A surface that mixes aromatic rings, histidines, charges and exposed backbone poses a problem of matching: a binder has to cover the nonpolar patches while giving each polar group it buries a partner in place of water. Here that surface belongs to a YdhG-like domain-containing protein from Aurantimicrobium, and the binder is a nanobody of 116 residues. All structures and binding outcomes below are computed predictions, and none comes from an experiment.

Target sequence: MNDVVKYNEGSDPTNRPVIDFLFEEFQQALPTATFKVWHGAPVFFLEDIPVVGYQDHKHGVKVLFWSGKDFSEPGLLGIGKHRAAGITYTEVDAINVEDLRRYLRLSSEIIWDYRQLRSQN

Starting nanobody: QVQLVESGGGLVRTGGSLRLSCAASGSDFEFLSFKWYRQAPGLQREWIATISGGGKTEYASSVEGRFTGSRENEETVYLYLNNLEPEDTAVYYCEVVDEDGIDSYWGQGTQVTVSS

Residues are numbered sequentially along each chain, without an antibody numbering scheme. In the starting model, the nanobody's CDR1 loop meets the target's His39, Gln55, His57 and Lys62. CDR2 lies against target Tyr7, Gly40 and Asp56, and CDR3 reaches target His39, Trp66, Ile79, Lys81, His82 and Tyr114. Each design adds mutations to the best design so far and is compared with it.

On this prediction, S104R would make binding weaker. Neither the CDR3 serine nor the arginine replacing it holds a steady contact with the target, so the contacts do not explain the loss. The starting design stays in place.

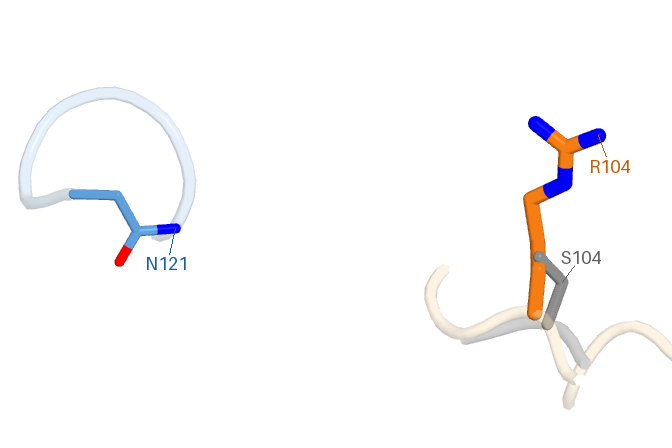
S104R near target Asn121, with the old side chain in gray, the new one in orange and target residues in blue. Dashes in these pictures mark polar contacts in a single prediction; a bond that most other predictions lack is treated as absent in the text.

For F31Q, the predicted effect on binding is neutral. In CDR1, Phe31 rests against target His57 and Lys62, and its backbone hydrogen-bonds to Gln55. Glutamine keeps only the Lys62 contact, and the neighboring Glu30 also stops resting on His57. These contacts appear to be dispensable here, but with no gain, phenylalanine stays.

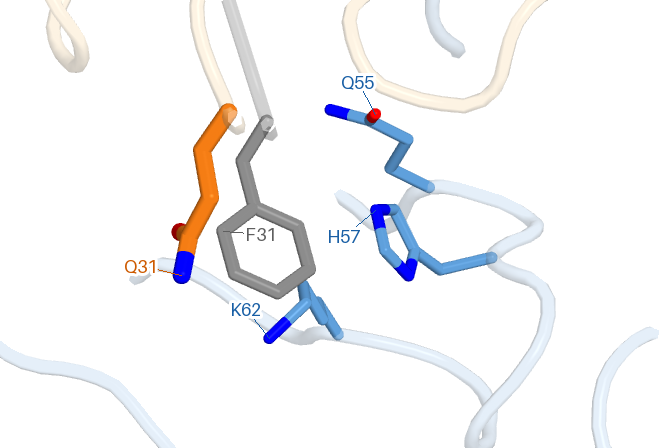
F31Q with target Gln55, His57 and Lys62.

Against the target, the D98E form is predicted to perform far better than the best design so far. Asp98 in CDR3 only grazes target Lys81, and the longer glutamate has no steady contact of its own. Its neighbors change, however: Glu99 gains a salt bridge to target Lys62, and Asp103 takes over from Asp100 in hydrogen-bonding to target His82. The benefit may therefore be indirect, through a loop that presents its other acids better. D98E is carried forward.

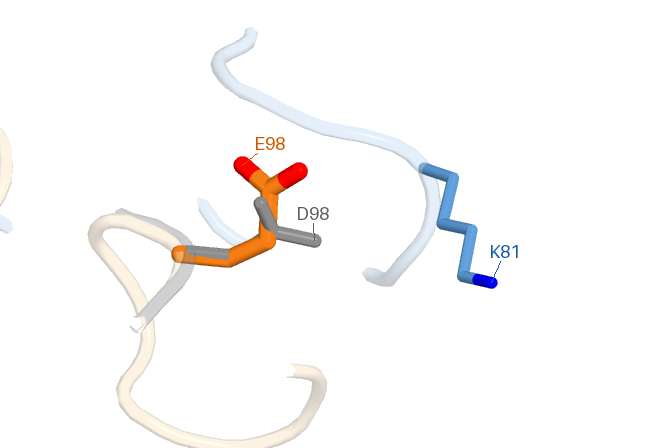
D98E beside target Lys81.

D103H is expected to weaken the complex greatly. Asp103 lies against target Lys81, forms a salt bridge with it and hydrogen-bonds to His82. Histidine trades all of this for a hydrogen bond to target Asn121, while CDR1 slips off His57 toward Lys62 and Ile79. A mostly uncharged ring cannot stand in for a carboxylate beside a lysine, which probably explains why Asp103 is worth keeping.

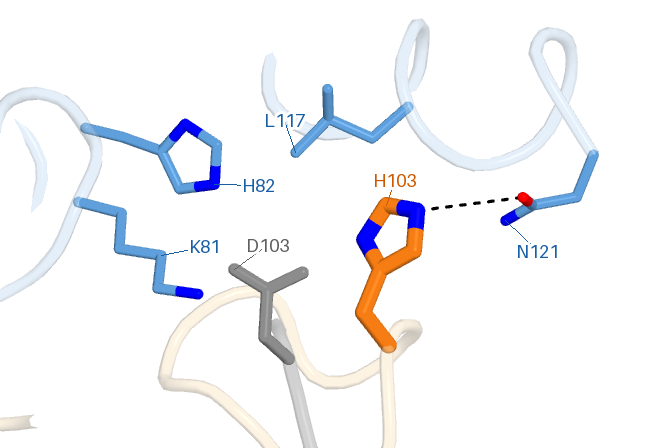
D103H with target Lys81, His82, Leu117 and Asn121.

Per the model, binding after E99L/G101R moves sharply downward. Leucine keeps Glu99's contact with target Ile79 but loses the salt bridge to Lys62. Gly101 hydrogen-bonds through its backbone to target His39, whereas arginine bonds to the backbone of Trp38 and Ala41 and lies against Trp38, His39 and Trp66. CDR1 also loses its hydrogen bonds to target Gln55 and His57. This design alone cannot divide the blame, and neither mutation is kept.

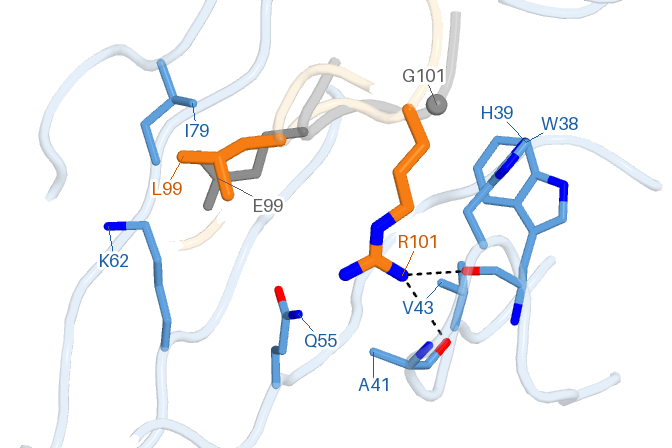
E99L/G101R with target Trp38, His39, Ala41, Lys62 and Ile79.

What G54S does to predicted binding is weaken it. Gly54 in CDR2 brushes target Gln55, Asp56 and His57, and serine settles against Asp56. The added contact does not account for the loss. Glycine allows backbone angles that other residues find costly, and this turn may need that freedom, so it stays.

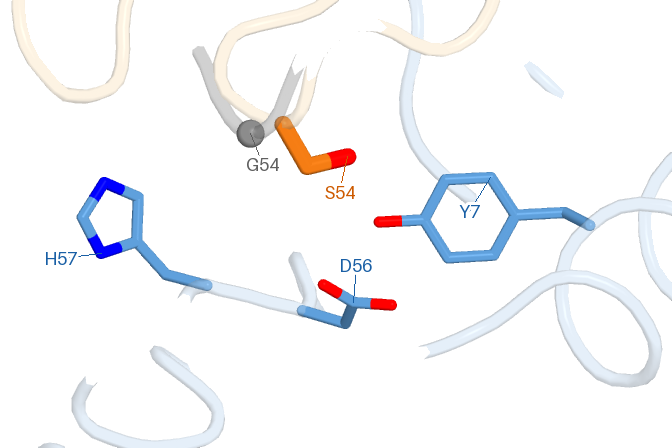
G54S with target Tyr7, Asp56 and His57.

On this prediction, E99L alone would make binding much weaker. Leucine gives up the salt bridge to target Lys62 and the contact with Ile79, instead touching Leu64 and bonding through its backbone to Trp66. The binder's Glu30 leaves target His57 and pairs with Lys62. The rearrangement suggests that the charge of Glu99 helps set the pose, and it is retained. This mutation could also account for the earlier double's loss, which leaves G101R unjudged.

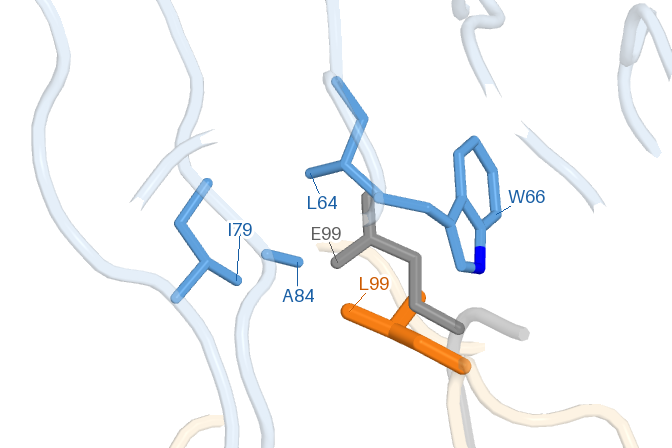
E99L with target Leu64, Trp66, Ile79 and Ala84, the old binder laid onto the new pose.

For G53S/V97L, the predicted effect is strongly unfavorable. Gly53 in CDR2 skims target Gln55 and His57, and serine adds a hydrogen bond to Gln55. In CDR3, leucine rests on target His39 just as Val97 does. The binder's Lys56, meanwhile, stops packing against target Asp56. Either larger side chain could be crowding the interface, and the pair is dropped.

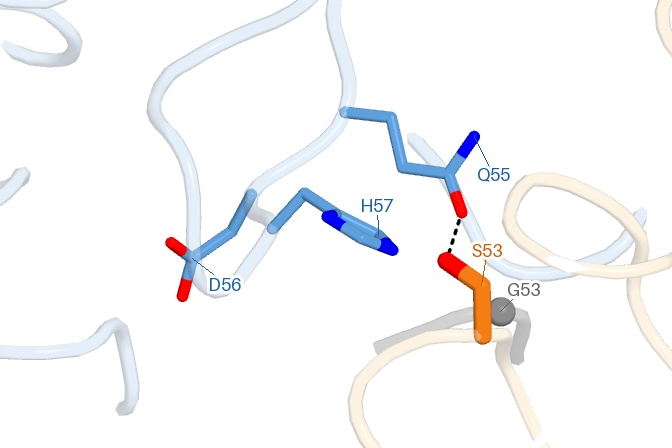
G53S with target Gln55, Asp56 and His57.

The K56R form is predicted to perform better than the best design so far. Lys56 in CDR2 lies against target Tyr7, Ser11 and Asp56, with a salt bridge to Asp56 and a hydrogen bond to the Gly10 backbone. Arginine preserves the salt bridge, lies against Tyr7 and Gly10, and bonds to the Tyr7 backbone. The binder's Gly53 also gains a backbone hydrogen bond to target Gln55. A flat guanidinium with several hydrogen-bond donors plausibly suits this meeting of a ring, an acid and backbone carbonyls. K56R joins D98E.

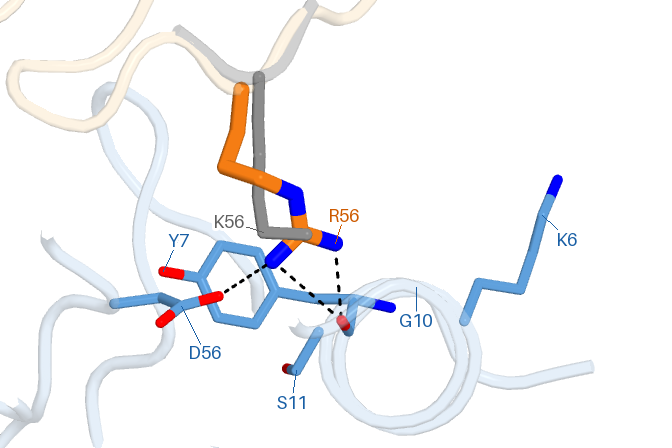
K56R with target Tyr7, Gly10, Ser11 and Asp56.

With Arg56 in place, G53S/V97L is again expected to weaken the complex greatly. Ser53 bonds to target Gln55 in place of the glycine's backbone bond, and Leu97 still rests on His39. Arg56 gains a bond to the target's Gly10 backbone, but the backbone bonds from Gly54 to target Gln55 and from Gly101 to target His39 disappear. The extra bulk may disturb the close approach of both loops. The pair is dropped, with neither mutation singled out.

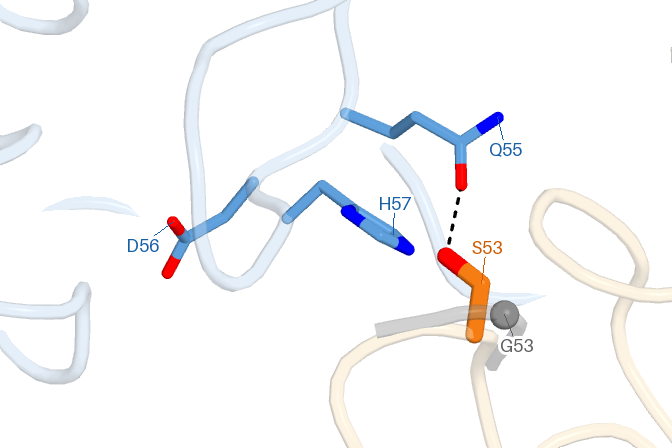
G53S with target Gln55, Asp56 and His57.

Per the model, binding after L32W/E58F moves upward. Position 32 in CDR1 has no steady target contact as leucine or tryptophan. In CDR2, Glu58 sits near the like-charged target Asp3, whereas phenylalanine removes that repulsion and covers Tyr7, Val37 and Gly40. Arg56 exchanges its contact with target Gly10 for a hydrogen bond to Ser11, and Glu98 gains a salt bridge to target Lys81. A ring on a nonpolar patch is an appealing explanation, but neither mutation is tested alone. Both are carried forward.

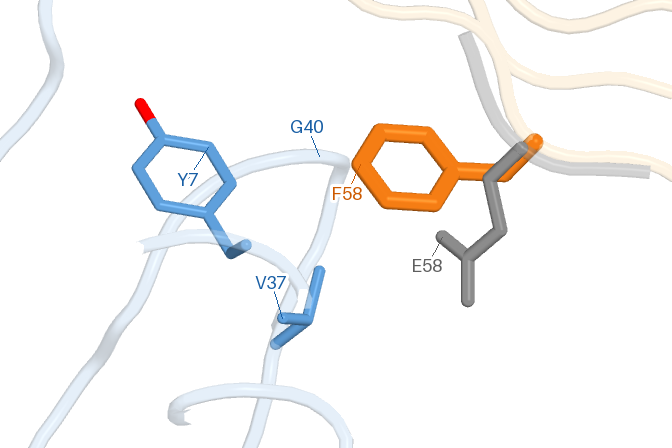
E58F with target Tyr7, Val37 and Gly40.

What K35E/S52T does to predicted binding is weaken it. Like Lys35 in CDR1, glutamate hydrogen-bonds to target His39, and it also rests against that residue. Threonine touches target Gly40 as Ser52 does in CDR2. The losses lie elsewhere: Phe58 leaves target Val37, Arg56 loses its bond to Ser11, and Glu30 leaves His57. The charge reversal or the added methyl may shift the fit, and neither is kept.

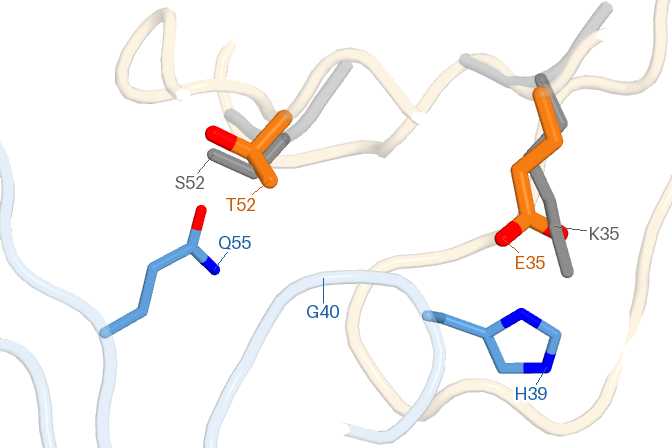
K35E/S52T with target His39, Gly40 and Gln55.

On this prediction, G54N/E99Y would make binding weaker. Asn54 retains the glycine's backbone bond to target Gln55, adds hydrogen bonds to Tyr7 and Asp56, and touches His57. Tyr99 still lies against target Lys62 and Ile79 but cannot form the glutamate's salt bridge. A richer set of contacts thus brings no net benefit. The result agrees with the earlier losses at both positions, though it separates neither, and the pair is set aside.

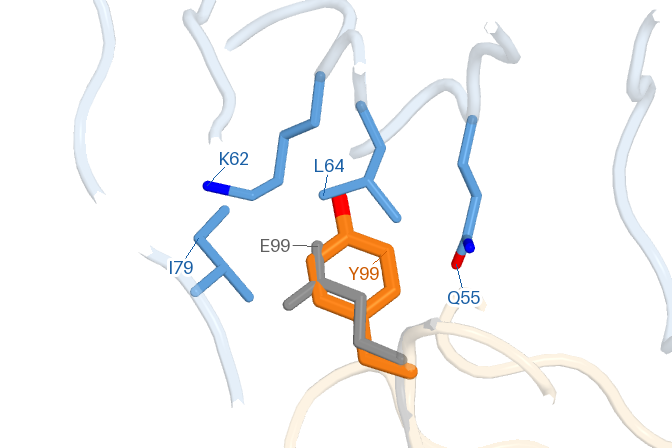
E99Y with target Gln55, Lys62, Leu64 and Ile79.

For R56G/I102R, the predicted effect is strongly unfavorable. Glycine loses everything Arg56 does with target Tyr7, Ser11 and Asp56. In CDR3, Arg102 touches the same target residues as isoleucine, His82, Tyr114 and Leu117, but brings a charge to a largely nonpolar site. Gly101 also loses its bond to target His39, and Asp103 stops packing against Lys81. Removing Arg56 is a likely cause, though Arg102 may contribute. Neither mutation is kept.

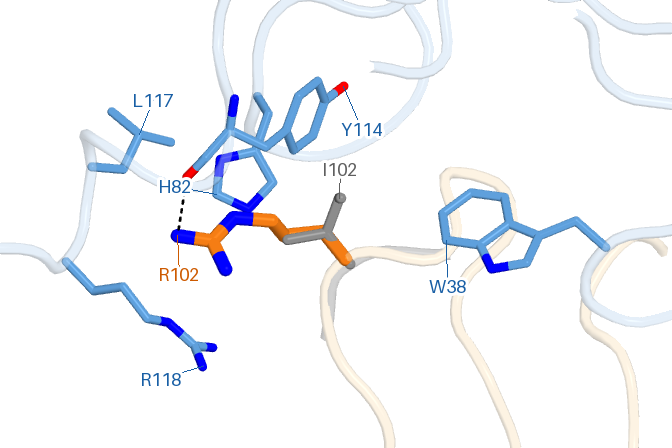
I102R with target Trp38, His82, Tyr114, Leu117 and Arg118.

The I102P form is predicted to perform worse than the best design so far. Proline keeps contact with target His82 and Tyr114 and exchanges Leu117 for Arg118. Just before it in the loop, Gly101 loses its bond to target His39 and Asp100 no longer rests on Trp66. Proline's rigid backbone probably distorts the tip of CDR3, so isoleucine stays.

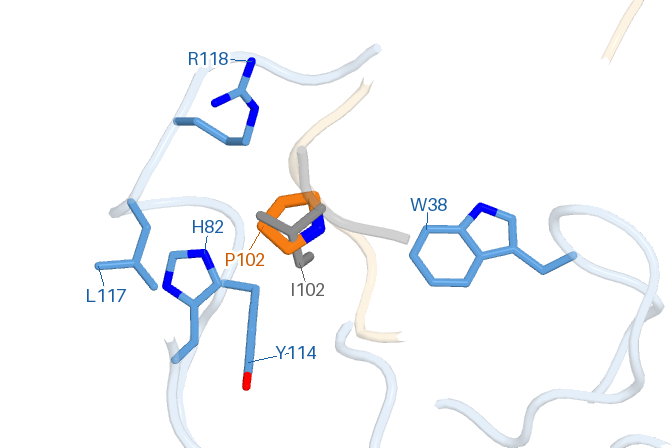
I102P with target His82, Tyr114, Leu117 and Arg118.

I102L is expected to leave the complex about as strong as before. Leucine keeps target His82 and Tyr114, touches Trp112 instead of Leu117, and bonds through its backbone to Arg118. A nonpolar side chain of equal size seems to serve equally well, and the best design so far stands.

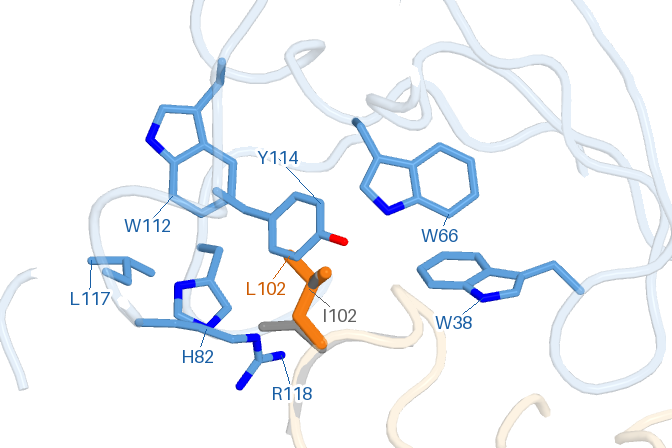
I102L with target His82, Trp112, Tyr114 and Arg118.

Per the model, binding after I102Y moves neither up nor down. Tyrosine keeps target Tyr114 and Leu117 and reaches Trp38 and Pro50 in place of His82, which gains a hydrogen bond from the binder's Asp100. The site appears to have room for a ring without rewarding it, and Ile102 is retained.

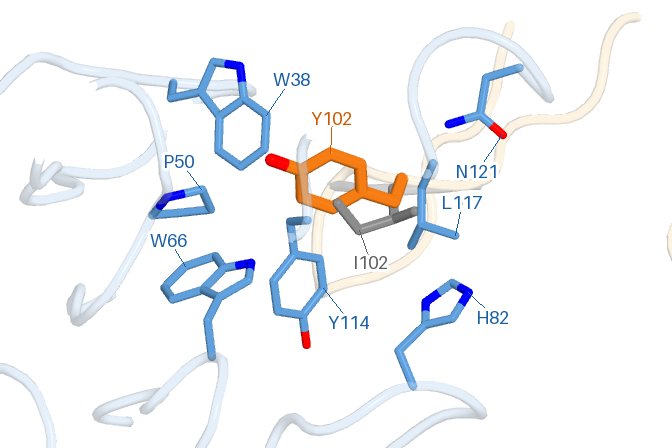
I102Y with target Trp38, Pro50, His82, Tyr114 and Leu117.

The best design overall carries L32W/K56R/E58F/D98E. It is predicted to bind far better than the starting nanobody, and its interface is modelled with confidence.

Final nanobody: QVQLVESGGGLVRTGGSLRLSCAASGSDFEFWSFKWYRQAPGLQREWIATISGGGRTFYASSVEGRFTGSRENEETVYLYLNNLEPEDTAVYYCEVVEEDGIDSYWGQGTQVTVSS

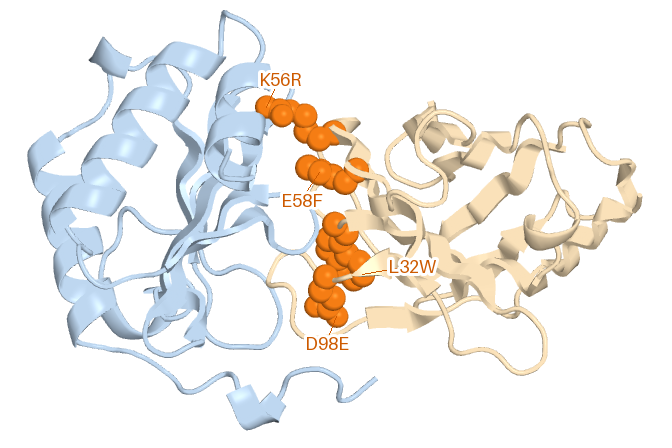
The whole final complex, with the target in pale blue, the binder in pale orange and the side chains that differ from the start as orange spheres.

Against this target, the predictions favor an acidic CDR3: Glu99 paired with target Lys62, Asp103 with target Lys81 and His82, and glutamate rather than aspartate at binder position 98. In CDR2 they favor arginine at 56, between target Tyr7 and Asp56, and phenylalanine at 58 over target Tyr7, Val37 and Gly40, although that gain is shared with Trp32. Position 102 accepts isoleucine, leucine or tyrosine against target Tyr114, and position 31 tolerates glutamine as well as phenylalanine.

The predictions disfavor removing the acids at binder positions 99 and 103, and placing serine at 54, proline at 102 or arginine at 104. On the weaker evidence of paired mutations, they also favor leaving Lys35, Ser52, Gly53, Val97 and Gly101 as they are, close to target His39, Gly40 and Gln55. Above all, they favor preserving the charge pairs and close backbone fit over adding contacts that displace them.